# Substitutions in a nanobody designed against an Actinomycetes protein-tyrosine-phosphatase

The target is a protein-tyrosine-phosphatase from Actinomycetes.

Target sequence: MSAPPYRISFVCLGNICRSPMAAVVMRSLVADAGLPVQVDSAGTGSWHIGGGANPPAVQALGRRGYDGSTHVARQFGPRDFADYDLVIGLDRHNVADLRRLAPDDEQAAKVVLLRDFDPDAPTEDRDVPDPYGGPDLDFDHALDLVTAACQGLLAQLPVHR

Starting nanobody (VHH), numbered sequentially along the chain: EVQLVESGGGLVQPGRSLTLSCAASGFISIFAREGWYRQAPGKQRELVAAIIFRTTFYADSVKGRFTISRDNAKNSIYLQMNSLRPEDTALYYCARLERHIGRPAKFVWGQGTQVTVSS

A model of the two together, with the target as the first chain:
């Protein structure tokens, strides 16, 4: 019997733009680093359950060599917290919603803000803006922020001893 | 193994402040969750505040009054407790939840420092 892998879920509102992009990027980073880290994503809302990632998000990922086409949206529930070591919100509203959803303070304490891992992010604003309904430039911007924060997260994942 | 030592507890009047310190002997990963717990007589131990890297969490009962911080150079975390109330009276523990890739999570606890808030 092996110990469970390190488990991360990225969570935004709809699970069709920001959190799928973050999961795809982070999954690639941990795979390239050879780390046994499982990465998925979810949303705080239910509107898009079962659907794929928003086409502009898939296109933005594709421009960077990533494949976002297999994503299936899901909602994060209270029972999910036990399955993860970190639950990562894309903005402060995601973090607040997730902490409210958590069944107790121990599970709520797993909730972190993605851009807290970006060393270059400004202190007063560490949200990844929601690009939904916006132009391709908004998706590229969100993906830039996601990528920088995921690189910072990778650098700080727990190492042996 | 990391050892955690708390200090800064004492007897104070309601409305006053205290700062608790927790020194670690050993490596502290920024990514490991560190926090403060408390246990009042006859009650279960409860999480008060936690920090992972720069993200903080506070129990509802202490929000706005308590602040957790970390000084990596001193291998220490702190709990600033302002506007103390009699219900904050408890034995306060520093704790570190370690999770290494491929291993189960493990709590490391300090011995506790007593905080008593009374007239």

All structures and outcomes described here are computational predictions, and none has been checked by experiment.

## 1. Arg54Glu

Arg54Glu, in CDR2, is predicted to weaken binding greatly. In the starting design, the arginine lies against target Asp116 and hydrogen-bonds to the backbone of Asp116 and Asp118, despite the like charge of target Arg126 nearby. The mutant has no reliably modelled pose. Repulsion from the two aspartates plausibly outweighs any attraction between glutamate and Arg126. The starting design remains the current lead.

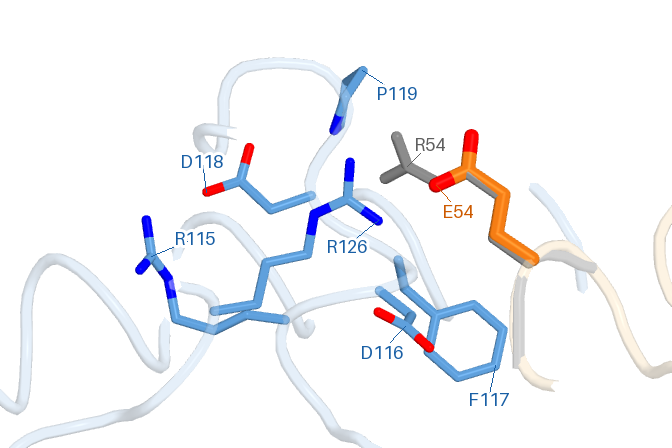
Arg54Glu overlaid on the starting pose near target Asp116, Asp118 and Arg126, with the old side chain gray, the new one orange and target residues blue. Each close-up shows one of several predicted models, with close polar atoms joined by dashes; the text follows the consensus of the predictions, so the two can differ.

## 2. Phe31Leu

Predicted affinity is higher with Phe31Leu, in CDR1, and this mutant becomes the current lead. Phenylalanine covers a largely hydrophobic target patch formed by Leu86, Phe117, Leu153, Gln156, Leu157 and Pro158. Leucine retains Phe117, Gln156 and Leu157, while binder Arg54 loses its hydrogen bonds to the target backbone. The smaller side chain may fit with less strain, but the contacts alone do not explain the gain.

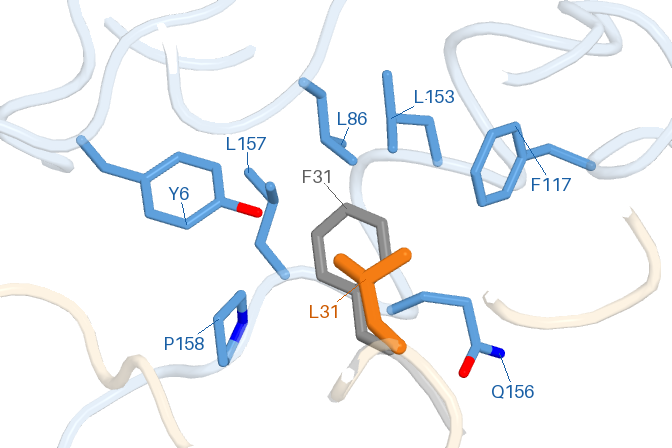
Phe31Leu beside target Leu86, Phe117, Leu153, Gln156, Leu157 and Pro158.

## 3. Ile52Leu

The CDR2 mutant Ile52Leu ranks far worse than the current lead and is dropped. Isoleucine rests against target Leu86 and Val112, whereas the leucine mutant cannot be placed on the target with confidence. Because the two residues share size and hydrophobicity, the result suggests that this site is sensitive to where the side chain branches.

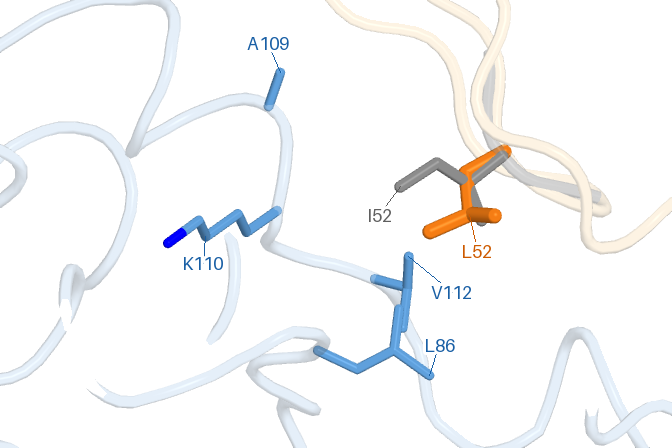
Ile52Leu overlaid on the earlier pose, with target Leu86, Ala109, Lys110 and Val112.

## 4. Phe57Gly

Phe57Gly, also in CDR2, is predicted to be strongly deleterious and is not kept. The phenyl ring spans a helical surface of the target, touching its Arg99, Asp105, Ala108 and Ala109. No dependable complex emerges with glycine. Removing the side chain probably leaves that surface uncovered, and the added backbone freedom may also loosen CDR2.

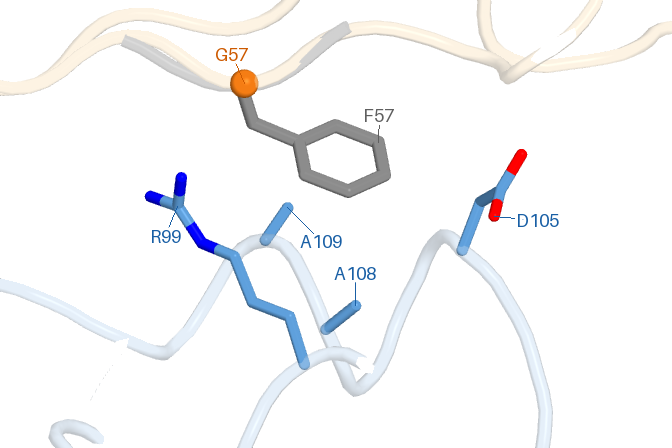
Phe57Gly superimposed on the earlier pose, with target Arg99, Asp105, Ala108 and Ala109.

## 5. Thr55His/Gly102Leu

With Thr55His/Gly102Leu, predicted affinity is much lower, so the current lead stands. In CDR2, Thr55 touches target Val112 and hydrogen-bonds to Asp116 and the Leu113 backbone. In CDR3, Gly102 only grazes target Ala3. The mutant's pose is too uncertain to assign new contacts. A bulky imidazole may not fit the small polar site that threonine occupies, although the effects of the two substitutions cannot be separated.

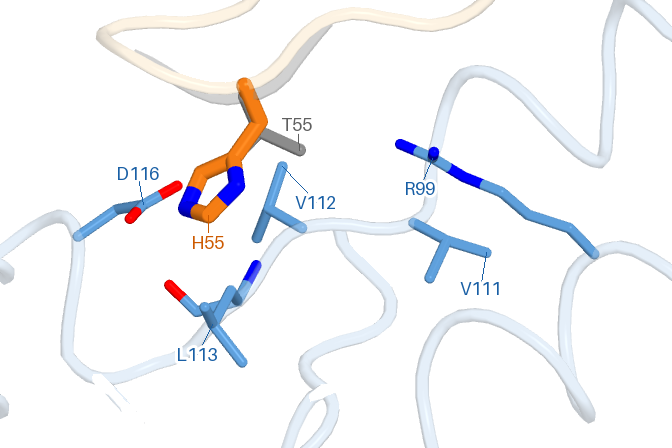
Thr55His overlaid on the earlier pose, with target Val112, Leu113 and Asp116.

## 6. Arg99Lys

In the binder's CDR3, Arg99Lys is predicted to weaken binding, and arginine is retained. Both side chains lie against target Tyr6 and Asp85 and form a salt bridge with the aspartate. Only arginine also hydrogen-bonds to the backbone of target Pro4 and Pro5 here. Since the charge is conserved, the loss of these bonds, which suit the broad guanidinium group, is the likely cost.

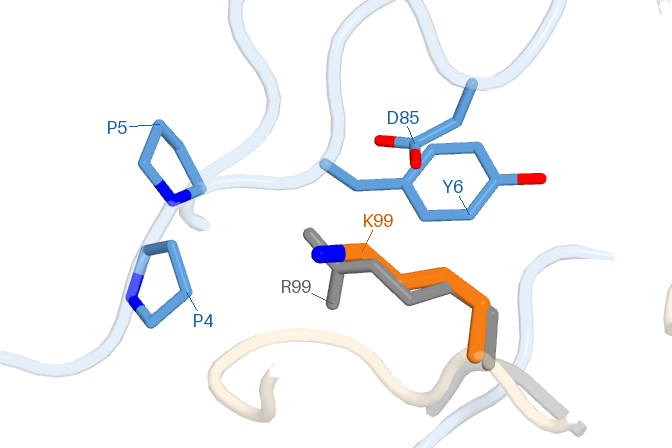
Binder Arg99Lys with target Pro4, Pro5, Tyr6 and Asp85.

## 7. Thr55Val

Thr55Val ranks far worse than the current lead and is discarded. Valine has nearly the shape of threonine and could in principle still touch target Val112, but it lacks the hydroxyl needed for side-chain hydrogen bonds to Asp116 and the Leu113 backbone. The mutant yields no trustworthy binding mode. This single substitution suggests that polarity matters at this CDR2 position, and that a matching size is not enough.

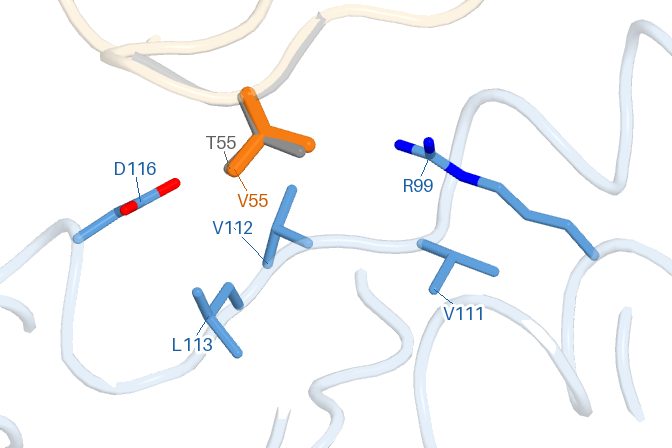
Thr55Val superimposed on the earlier pose, with target Val112, Leu113 and Asp116.

## 8. Phe53Leu

Predicted affinity is lower for the CDR2 mutant Phe53Leu, which is set aside. The aromatic ring contacts target Asp116, Phe117 and Gln156, while leucine no longer reaches Gln156. Elsewhere, binder Ile52 loses target Leu86, and binder Arg99 sits near the like charge of target Arg7. Binder Arg54 regains a hydrogen bond to the Asp116 backbone, apparently too little to offset the reduced packing.

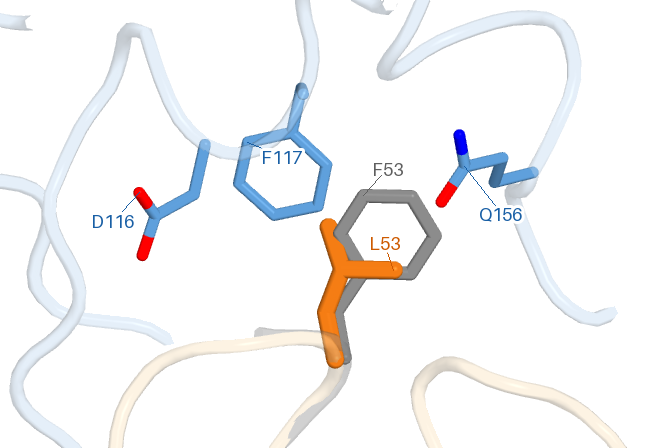
Phe53Leu next to target Asp116, Phe117 and Gln156.

## 9. His100Phe

His100Phe, in CDR3, is predicted to be beneficial and joins Phe31Leu in the current lead. Histidine makes only glancing contact with target Pro158 and Val159, whereas phenylalanine settles against Pro158 and His160 in the target's C-terminal loop. Binder Ile101 also gains contact with target Leu35, and binder Pro104 with target Ala3. The more hydrophobic ring probably suits the proline surface and helps seat the rest of CDR3.

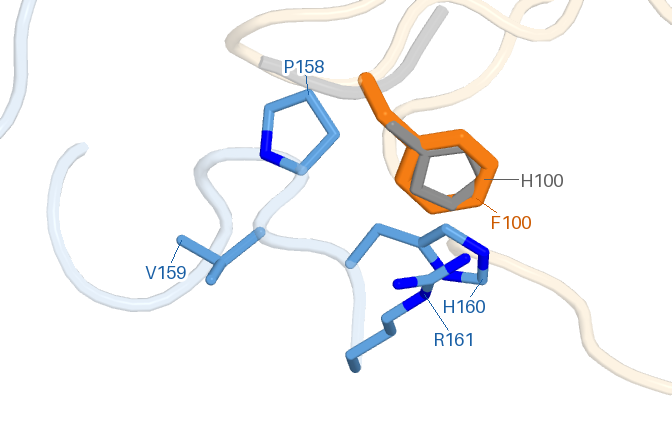
His100Phe with target Pro158, Val159, His160 and Arg161.

## 10. Phe100Thr/Lys106Thr

The CDR3 pair Phe100Thr/Lys106Thr is predicted to weaken binding sharply and is not adopted. Where Phe100 packs against target Pro158 and His160, threonine scarcely reaches them. Binder Ile101 loses target Val37, and binder Pro104 loses target Ala3. Binder position 106 has no persistent target contact as either lysine or threonine. Loss of the ring is therefore the more evident explanation, though an indirect effect of Lys106Thr cannot be excluded.

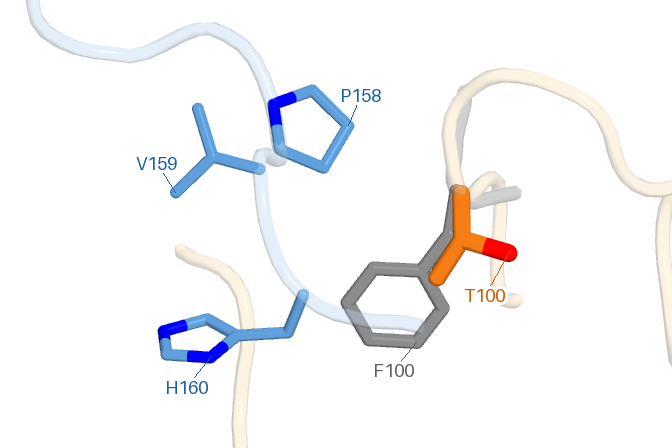
Phe100Thr beside target Pro158, Val159 and His160.

## 11. Ile30Leu/Arg103Gly

Ile30Leu/Arg103Gly ranks better, and both substitutions enter the current lead. In CDR1, Ile30 rests on target Gln156, which leucine only brushes. In CDR3, Arg103 lies against target Arg161, while glycine makes just a marginal contact with target Ala3. Binder Phe27, Ile101 and Pro104 also lose their respective contacts with target His160, Leu35 and Ala3.

Added packing thus does not account for the gain. Relief of repulsion between the two arginines is one possible reason, but neither substitution is examined alone, so neither can be credited.

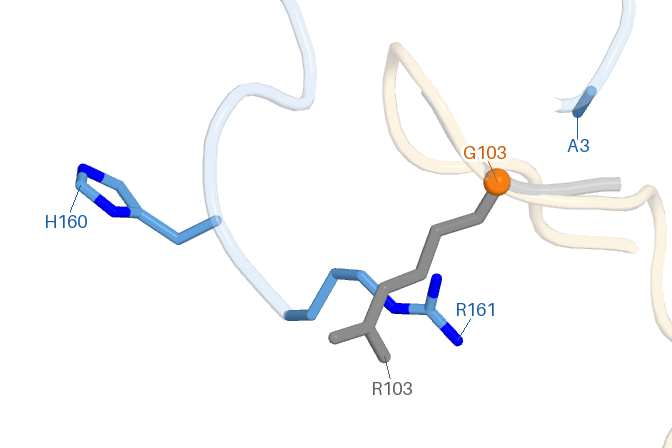
Arg103Gly with target Ala3, His160 and Arg161.

## 12. Arg99Lys

Applied to the updated lead, binder Arg99Lys is predicted to be neutral and is not carried forward. Lysine again preserves the packing against target Tyr6 and Asp85 and the salt bridge. This time it also keeps the hydrogen bond to the target Pro5 backbone, losing only that to Pro4. The retained bond may explain why a substitution that is unfavorable in mutant 6 is tolerated in this background.

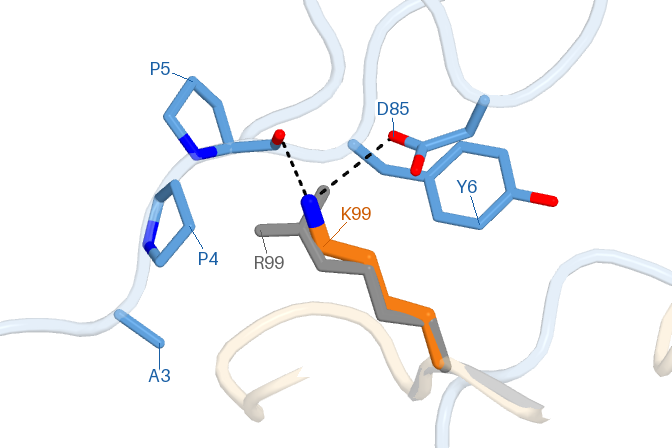
Binder Arg99Lys among target Ala3, Pro4, Pro5, Tyr6 and Asp85.

## 13. Gly102Ala

Predicted affinity is essentially unchanged by Gly102Ala, so glycine stays in CDR3. Either residue merely skims target Ala3, which suggests that the added methyl group has little to engage. Binder Leu31 gains contact with target Pro158, and binder Ile101 with target Leu35 and Leu157, but these additions bring no clear advantage.

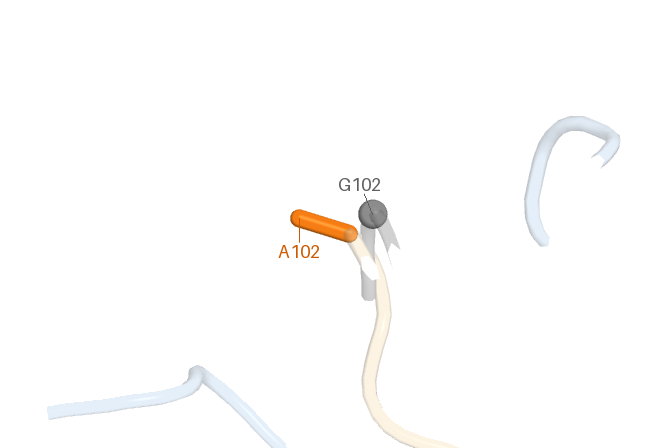
Gly102Ala, with no target residue close enough to be drawn.

## 14. Ile52Phe

Ile52Phe is predicted to be highly deleterious, leaving the current lead in place. The ring keeps contact with target Leu86 but exchanges Val112 for Ala109. Binder Arg33 loses its packing against Ala109, and framework Tyr37 loses both its hydrogen bond and its packing with target Glu106.

New CDR1 contacts do not compensate: Ser29 hydrogen-bonds to the target Gln156 backbone, Leu30 meets Gln156, and Leu31 meets target Leu86. The larger side chain appears to shift the binder away from Glu106. Together with Ile52Leu, this points to a site that needs the shape of isoleucine as well as its hydrophobicity.

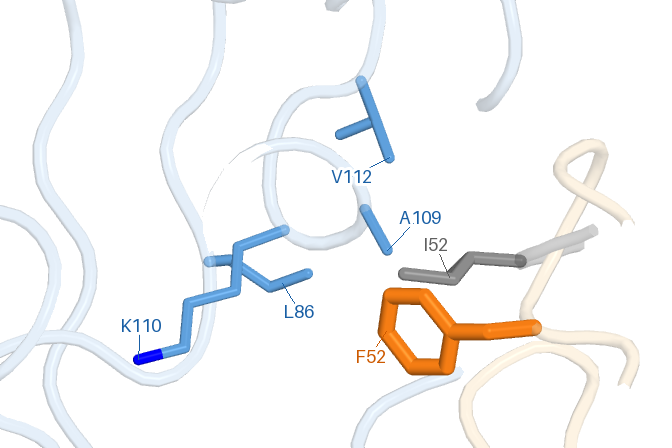
Ile52Phe with target Leu86, Ala109, Lys110 and Val112.

## 15. Thr56Asp

The CDR2 mutant Thr56Asp ranks about level with the current lead and is not retained. Both residues hydrogen-bond to target Arg99 through their own backbone. An interaction of this kind depends little on the side chain, which probably explains the tolerance, and the new carboxylate forms no salt bridge with the target.

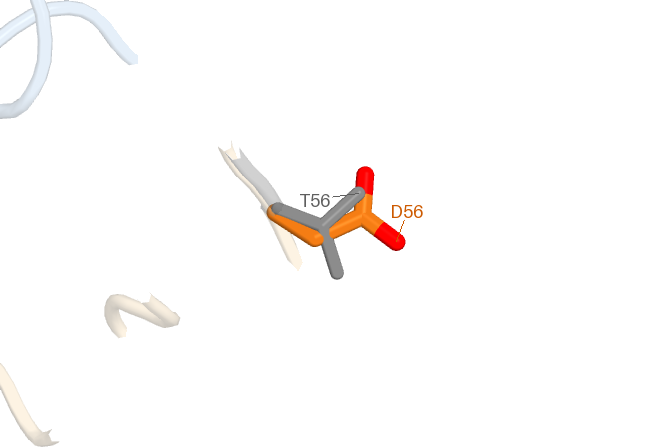
Thr56Asp, shown without target residues because none is near enough to be drawn.

## 16. Phe100Trp

Phe100Trp is predicted to neither strengthen nor weaken binding appreciably, and phenylalanine is kept. In the current lead, this CDR3 ring lies against target Pro158, His160 and Arg161, and tryptophan engages the same residues. The site seems to accept either large aromatic side chain, with no further benefit from the extra surface of the indole.

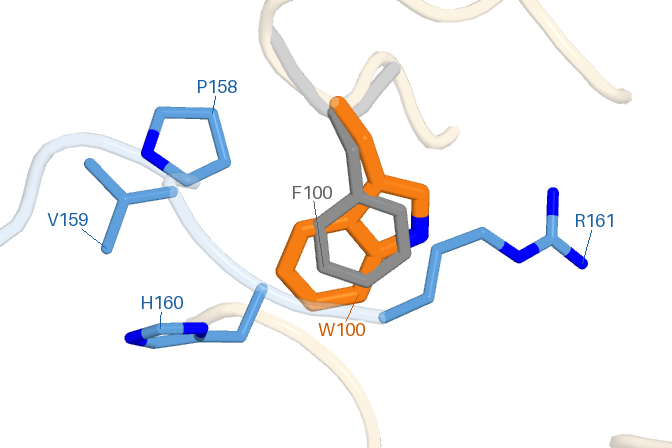
Phe100Trp beside target Pro158, Val159, His160 and Arg161.

## 17. Ala59Asn

Ala59Asn, in CDR2, is predicted to be neutral, and the current lead is unchanged. Alanine hardly contacts target Asp105, whereas asparagine hydrogen-bonds to it. Binder Ile101 also regains contact with target Leu35. The new hydrogen bond may do little more than replace those that both polar groups would otherwise make with water.

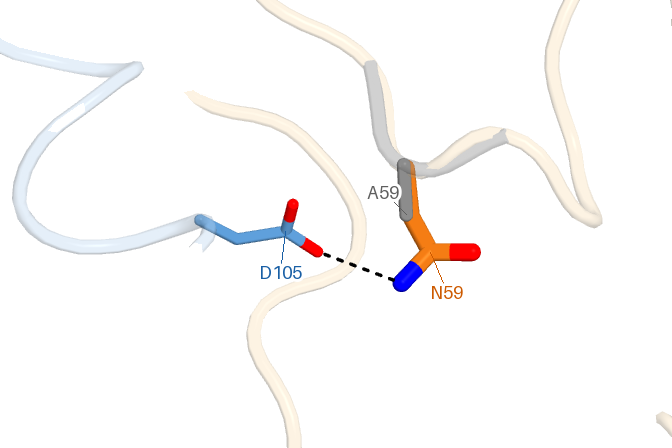
Ala59Asn next to target Asp105.

## Final design and target preferences

The best design is mutant 11, which carries Ile30Leu/Phe31Leu/His100Phe/Arg103Gly. It ranks far better than the starting nanobody, and its interface is modelled with confidence.

Final sequence: EVQLVESGGGLVQPGRSLTLSCAASGFISLLAREGWYRQAPGKQRELVAAIIFRTTFYADSVKGRFTISRDNAKNSIYLQMNSLRPEDTALYYCARLERFIGGPAKFVWGQGTQVTVSS

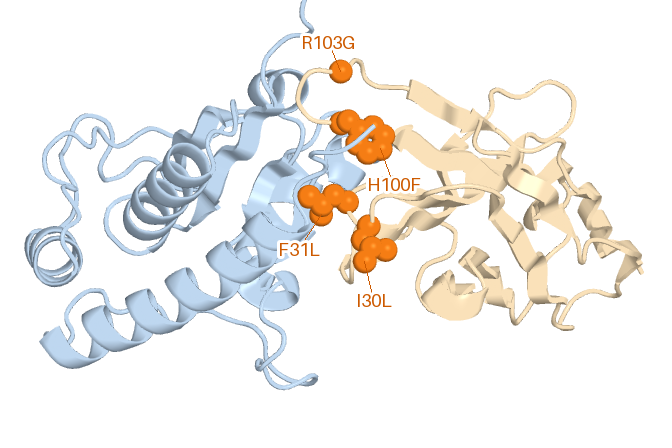
The whole final complex, with the target pale blue, the binder pale orange and the side chains that differ from the start as orange spheres.

The predictions favor a closely fitted CDR2: β-branched Ile52 against target Leu86 and Val112, aromatic Phe53 reaching target Phe117 and Gln156, and Phe57 covering the helical surface around target Ala108 and Ala109. Binder position 55 is best served by threonine, whose small hydroxyl-bearing side chain suits target Asp116 and the Leu113 backbone. Binder Arg33 and Tyr37 engage target Glu106, although neither is varied directly.

In CDR1, leucine is preferred to phenylalanine at position 31. In CDR3, the models favor a cation at position 99 that pairs with target Asp85 and also hydrogen-bonds to the nearby backbone, which arginine does more consistently than lysine. Position 100 suits phenylalanine or tryptophan against target Pro158 and His160, and the unvaried binder Ile101 adds hydrophobic packing and a backbone hydrogen bond to Pro158. Leu30 and Gly103 are supported only as a pair.

The predictions argue against glutamate at binder position 54, a reshaped side chain at 52, loss of the hydroxyl at 55, and removal of the rings at 53, 57 and probably 100. The single substitutions at binder positions 56, 59 and 102 are tolerated but offer no predicted gain.